# Designing a minibinder against orotate phosphoribosyltransferase

The target is a bacterial orotate phosphoribosyltransferase.

Target sequence: MENREKLLQLLKEKALRFGQFVLASGRKSDYYINGKLVSLDPEGLYLLSEIILDRVKNDKVDAIGGMTLGADPMVGGVIVLAGQRGLPLRGFIVRKERKGHGTESQVEGTLRKGDRVVIVEDVSTTGGSSLKAIKVVEELGCQVVKVIALLDRDEGTRENFSKGGYKYEPIFTTSDLGIEA

Starting binder sequence: VNFTVSAKRIDDDDDDIYELTFTFENGTEVTPTNVQIGDEVTITDPETGASVKVRLIYADDDDDDAVVVEILSQR

Predicted starting complex, target first:
């Protein structure tokens, strides 16, 4: 609980920006969240990694990863803590596109058929980025255990993951920021 | 001034350069190109003369919903 409250304060102080924003859907928003200002912050990444590792340590997870670039610092932080604790949790990153020539993989890191994986995302609006990452890892024969987001903007992600049958565990929502949906 | 916005990455994987499409309520489209994150562009609806200055805050062409612009001014 203390780690989560500290992370919430950092998110409010460093990542939250008020203004007049327009998203792809045409939805107007008076705020924007840049989760990387927390996940690339030394205290922010530590707290975030502790929370994520605690949430997955009992789920028999083989690897943790997500779509580049939002996932990249989160994955790094979590696997460093896992290494310190002797946990065999590997990291992976899903690329936007496959590499060019020859046999090419859309995944950086090691995934094996049958791996149980967790997907991470910094800020989710619809979950589209994580759903793309899910499709890639499932095509490789992995099982997605859950999806964890630093922040859910409550703009359809929960519904989209429910339709797909995926367990979704955002750390924070807009309600936690004091923003009405 | 109301609009929707989409982004398409131009074919250079080494640079995150986008073509933005702004669609106004009347259906008119304006498509500034060679836009990078942090750039400011001014778009004008040729039918109404309405003008909006925006900044590209975020874009990811793998997710059609992953574009954000900030309205800086409008006329």
């Amino acid at each position: 609980m203390e780690n989560r409250e500290k992370l919430l304060q950092l998110l409010k102080e460093k990542a939250l920006r008020f203004g007049q924003f327009v998203l792809a859907s045409g939805r107007k928003s008076d705020y924007y969240i840049n989760g990387k200002l927390v996940s690339l912050d030394p205290e922010g990444l530590y707290l975030l990694s502790e929370i994520i590792l605690d949430r997955v340590k009992n789920d028999k997870v083989d690897a943790i990863g997500g779509m580049t670039l939002g996932a990249d610092p989160m994955v790094g932080g979590v696997i460093v803590l896992a290494g310190q604790r002797g946990l065999p949790l590997r990291g992976f990153i899903v690329r936007k596109e496959r590499k060019g020539h020859g046999t090419e993989s859309q995944v950086e890191g090691t995934l094996r058929k049958g791996d149980r994986v967790v997907i991470v995302e910094d800020v989710s609006t619809t979950g589209g980025s994580s759903l793309k990452a899910i499709k890639v890892v499932e095509e490789l024969g992995c099982q997605v255990v859950k999806v964890i987001a630093l922040l859910d903007r409550d703009e359809g992600t929960r519904e989209n993951f429910s339709k797909g049958g995926y367990k979704y565990e955002p750390i924070f929502t807009t309600s936690d920021l004091g923003i009405e949906a | 001034v109301n609009f929707t916005v989409s982004a398409k990455r131009i074919d250079d994987d080494d640079d995150d350069i986008y073509e933005l499409t702004f669609t106004f309520e009347n259906g008119t489209e304006v498509t500034p190109t060679n836009v990078q994150i942090g750039d400011e562009v001014t778009i004008t609806d040729p039918e109404t003369g309405a003008s909006v200055k925006v900044r590209l805050i975020y874009a990811d062409d793998d997710d059609d919903d992953a574009v954000v612009v900030e309205i800086l001014s409008q006329r």

All structures and binding effects described here are computed predictions, and none has been measured.

## Y58P

Binder Y58 sits in a loop and only grazes target Y32. After Y58P, the binder is predicted to gain affinity over the starting design, and this candidate becomes the baseline, the best design so far.

The pose shifts, and P58 makes a backbone hydrogen bond to target Y32. Nearby packing rearranges, with binder V5 now meeting target V22 and binder I71 moving from V22 to Q20. Proline restricts the backbone, so it may hold the loop in a shape suited to the new bond.

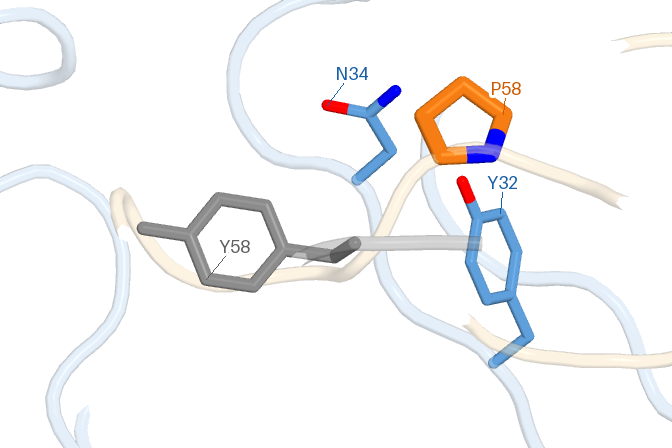
Y58P beside target Y32 and N34, with the old side chain in gray, the new one in orange and target residues in blue. Throughout, dashed lines are the polar contacts of just the one model drawn; only those that persist from model to model count as bonds in the text.

## N2S

Binder N2, in a loop, hydrogen-bonds to target K28. With N2S, predicted binding is flat against the baseline, which stays in place. The shorter serine makes no lasting target contact, suggesting that the bond to K28 contributes little.

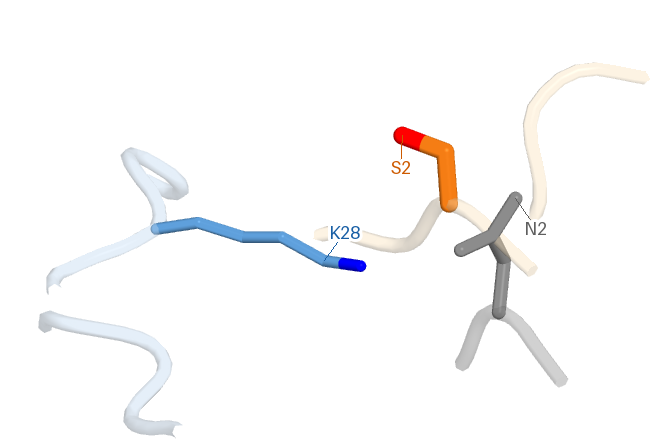
N2S near target K28.

## V5P

Binder V5, in the first strand, packs against target V22. From what the model says, V5P likely has little effect on binding, and it is not kept. Proline preserves the nonpolar contact with V22, while gains around binder D60 and D61 may offset packing lost at T4 and V69.

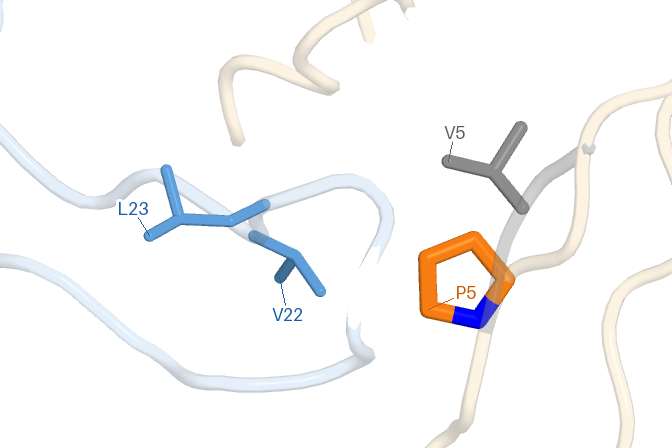
V5P beside target V22 and L23.

## N2M and I71S

This candidate changes binder N2, the partner of target K28, and I71, which packs against target Q20 and pairs with its backbone from the sixth strand. With both mutations, predicted binding suffers, and the pair is dropped.

M2 packs against K28, and S71 keeps both kinds of contact with Q20, so the contacts offer no clear explanation. Serine has less nonpolar surface and favors strands less than isoleucine, but neither mutation is tested alone.

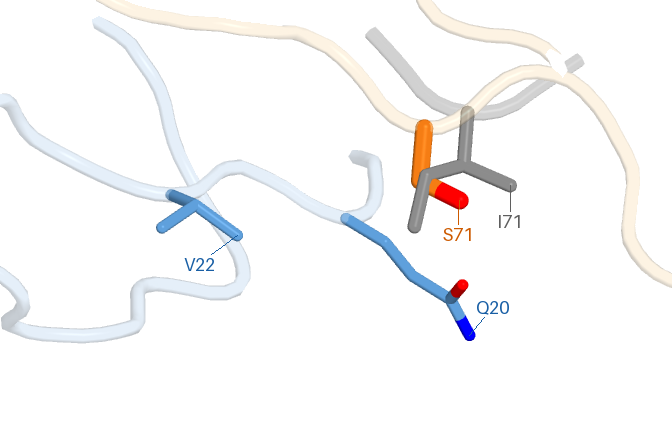
I71S beside target Q20 and V22.

## I57L

Binder I57, in the fifth strand, rests against target F21 and Y32. Our calculations indicate that I57L favors complex formation, and it joins Y58P in the baseline.

Leucine touches the same aromatic residues, and binder V68 regains packing against Y32 that was lost with Y58P. Leucine branches farther from the backbone than isoleucine, which may let this hydrophobic cluster fit together better.

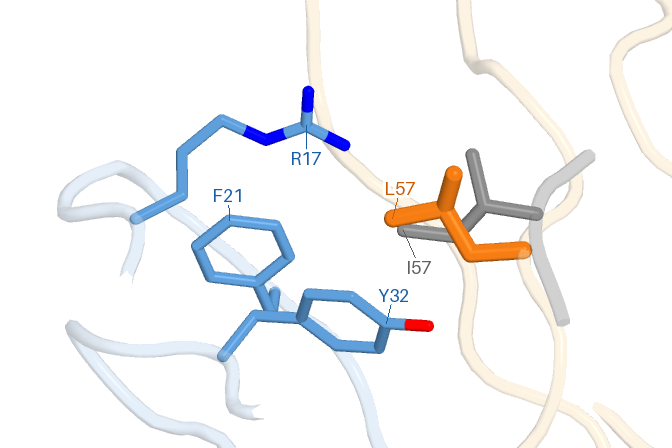
I57L with target R17, F21 and Y32.

## D62N

Binder loop residue D62 forms a salt bridge with target K36 and a hydrogen bond to the G70 backbone, but lies near the target's acidic E121 and D122. After D62N, predicted affinity is on a par with the baseline, so D62 stays.

N62 packs against target S129, and binder D61 takes over the bridge to K36. That substitution by a neighbor, along with relief of charge repulsion, may balance what is lost.

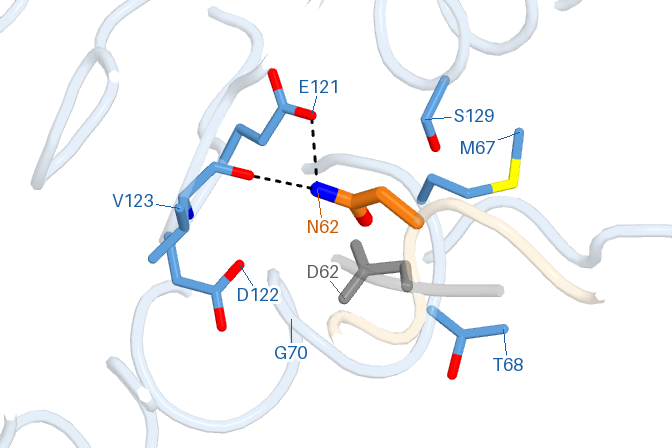
D62N among target residues including G70, E121, D122 and S129.

## V69Q

Binder V69, in the sixth strand, packs against target V22 and hydrogen-bonds to it backbone to backbone. With V69Q, predicted binding is sharply down, and the mutation is discarded.

Q69 packs against target F21, and the backbone bond to V22 disappears, as does the one between binder V67 and target A24. The likely cause is disrupted strand pairing at V22, since glutamine lacks the beta branching that favors an extended backbone.

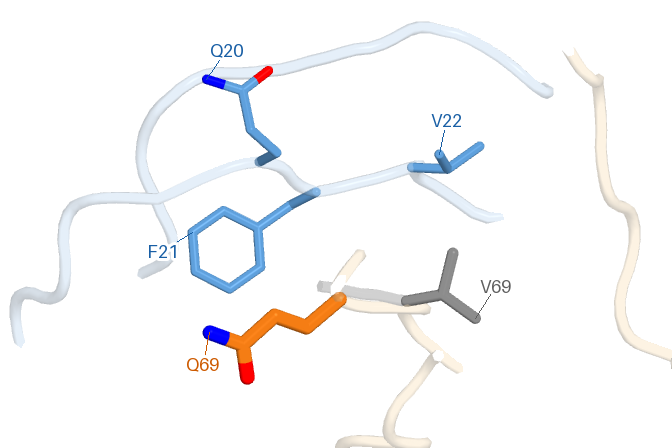
V69Q beside target Q20, F21 and V22.

## V5L and D63E

Binder V5 packs against target V22, while loop residue D63 has no stable partner. According to the model, V5L with D63E likely leaves binding about the same, and neither is kept.

L5 packs against target A24 instead. E63 hydrogen-bonds to target T126 and the G128 backbone but also approaches E121, so repulsion may cancel the benefit. The separate effects of these mutations are unknown.

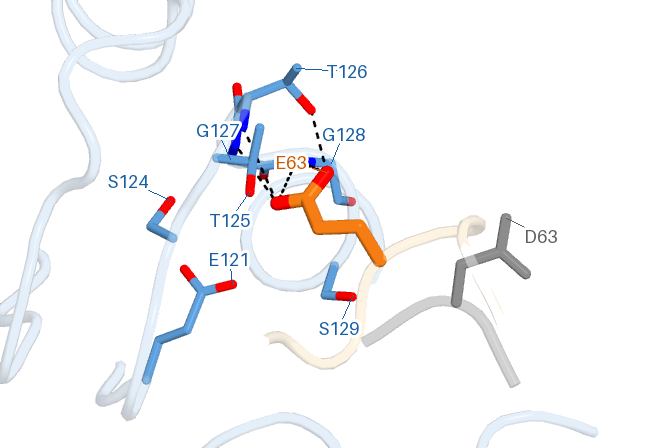
D63E near target E121, T126 and G128, with the old binder superimposed on the new pose.

## F3P

Binder F3, in the first strand, packs against target V22. As for F3P, predicted binding is essentially unaffected, and the baseline stands.

P3 has no persistent target contact. Binder D60 switches its salt bridge from target R153 to K36, and the backbone bond from binder V67 to target A24 is lost. Neither that bond nor the phenylalanine appears essential.

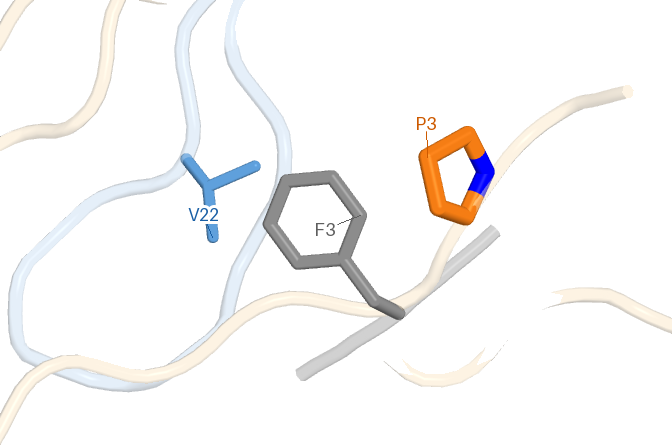
F3P near target V22.

## N2E

This candidate returns to binder N2 and its hydrogen bond with target K28. Our calculations indicate that N2E is neutral toward complex formation, so it is not adopted. Glutamate forms a salt bridge with K28, but near a chain end, competition from water may leave such a pair worth little.

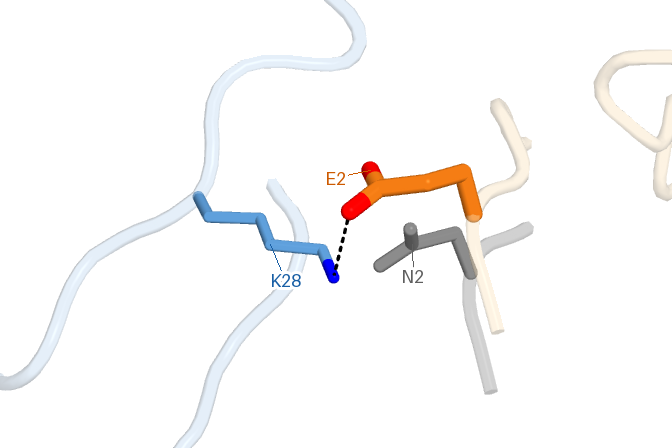
N2E beside target K28.

## D63L

Binder D63 has no consistent contact with the target. After D63L, the binder is expected to match the baseline in affinity, and D63 remains. Leucine just brushes target G128 and S129, probably burying too little surface to matter.

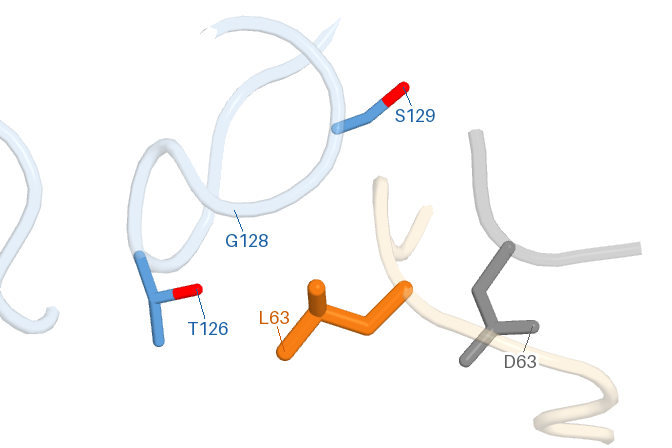
D63L near target T126, G128 and S129, with the old binder superimposed on the new pose.

## T31N

Binder T31 lies in a loop and has no regular target partner. With T31N, computed binding is flat, and the baseline is unchanged. Asparagine also makes no contact, as fits a polar exchange away from the interface.

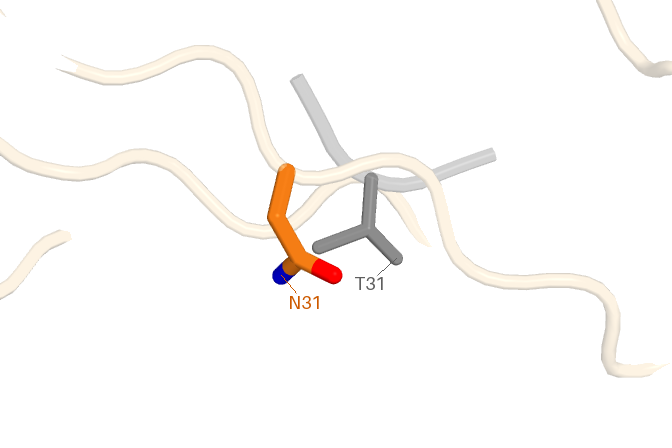
T31N, with no target residue close enough to be drawn.

## D60E and V69I

Binder loop residue D60 packs against target I33 and forms a salt bridge with R153, while binder V69 packs and pairs with target V22. From what the model says, D60E with V69I likely enhances binding, and both enter the baseline.

The longer E60 keeps the salt bridge, hydrogen-bonds to the target's I33 backbone and packs against Y32, V123 and R153. I69, beta-branched like valine, retains the backbone bond to V22, though not the packing. Binder N2 and F3 lose their contacts, and V67 loses its bond to target A24. The added reach of glutamate is a plausible source of the gain, but neither mutation is isolated.

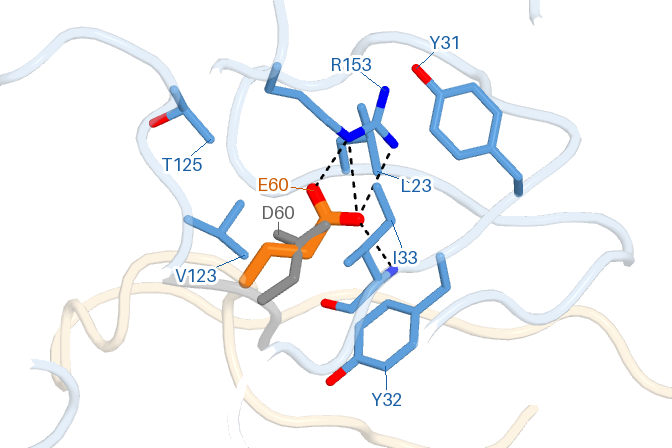
D60E among target residues including Y32, I33, V123 and R153.

## E60Q

Binder E60 touches target Y32, I33 and V123 and pairs its charge with R153. In the case of E60Q, predicted binding is about the same, so E60 stays.

Glutamine keeps the Y32 packing and the bond to the I33 backbone, and it hydrogen-bonds to R153, while neighboring loop contacts rearrange. Length and hydrogen bonding therefore seem to matter more here than charge.

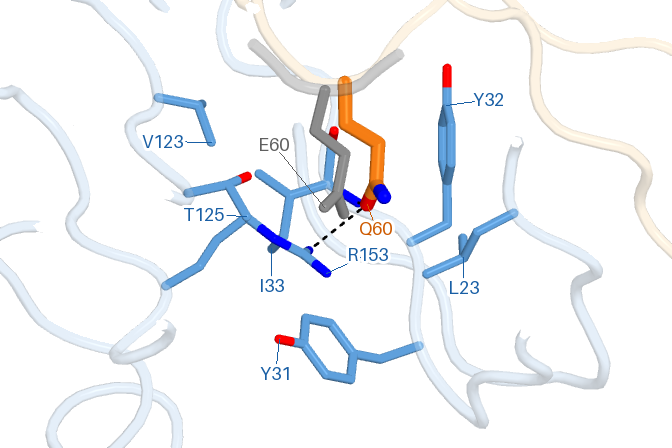
E60Q among target residues including Y32, I33, V123 and R153.

## D64E

Binder loop residue D64 packs against target K96 and forms a salt bridge with it. Our calculations indicate that D64E is neutral toward complex formation, and it is set aside. E64 makes only a glancing contact with K96, which suggests that this bridge is dispensable.

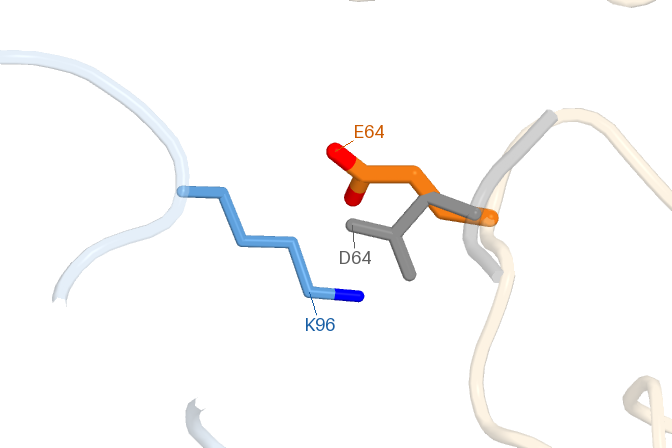
D64E near target K96.

## P58I

Binder P58 makes a backbone hydrogen bond to target Y32. After P58I, the binder is predicted to show a large loss in affinity, so proline is retained.

Isoleucine packs against Y32 but loses the hydrogen bond, and a restored backbone bond between binder V67 and target A24 does not compensate. Tyrosine also lacked the bond to Y32, supporting the inference that proline's value lies in shaping the loop.

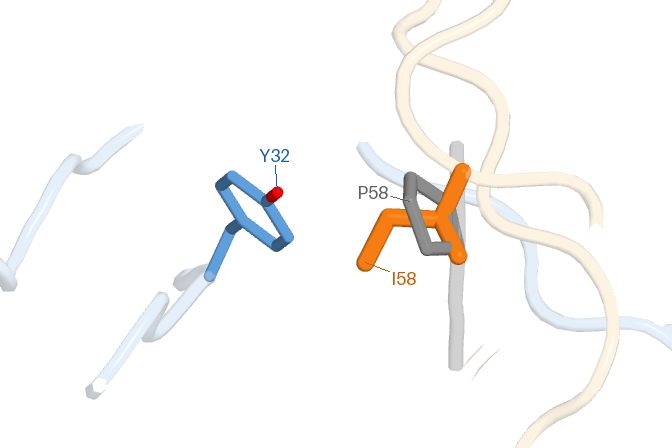
P58I beside target Y32.

## D63N and Q74E

Binder D63 has no settled contact, and Q74, in the sixth strand, lightly touches target Q20. With D63N and Q74E, predicted binding is level with the baseline, and neither is kept. Neither new residue engages the target steadily, and binder D64 loses its packing against target K96, apparently at little cost.

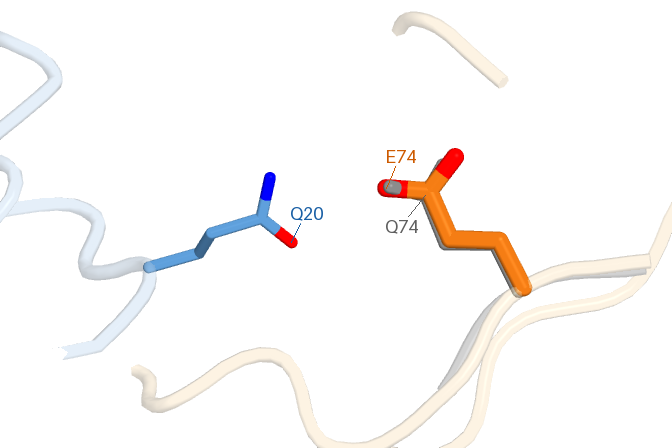
Q74E near target Q20.

## The final design

The best design carries Y58P, I57L, D60E and V69I. It is predicted to bind far better than the starting design, and its interface is modelled with confidence.

Final binder sequence: VNFTVSAKRIDDDDDDIYELTFTFENGTEVTPTNVQIGDEVTITDPETGASVKVRLLPAEDDDDDAVVIEILSQR

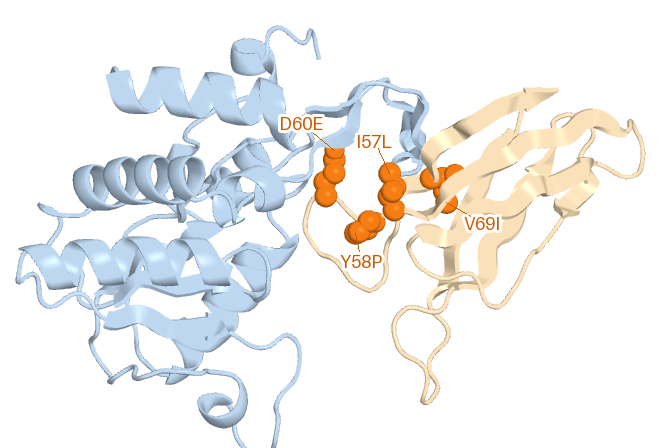
The whole final complex, with the target in pale blue, the binder in pale orange and side chains that differ from the start as orange spheres.

## What this target wants from a binder

The predictions favor a binder strand paired with the target's Q20 to V22 segment through the backbones of positions 69 and 71. Position 69 suits a beta-branched valine or isoleucine, and isoleucine is the safer choice at 71. Alongside, binder L57 and V68 cover target F21 and Y32 with nonpolar side chains, while binder E70 forms a salt bridge with target R17. Positions 68 and 70 are never varied, so their preferences are inferred from contacts alone.

In the binder loop, the predictions favor proline at 58, bonded through its backbone to target Y32. Position 60 suits a long polar side chain, glutamate or glutamine, that reaches target R153 and the I33 backbone. Binder positions 2, 3, 5, 31, 62 to 64 and 74 tolerate the changes tried in at least one candidate each, but offer no predicted gain.

The changes to avoid, by these predictions, are glutamine at 69, a bulky replacement for P58, and N2M combined with I71S. Preserving the backbone bonds to target V22 and Y32 appears to matter more than adding peripheral salt bridges.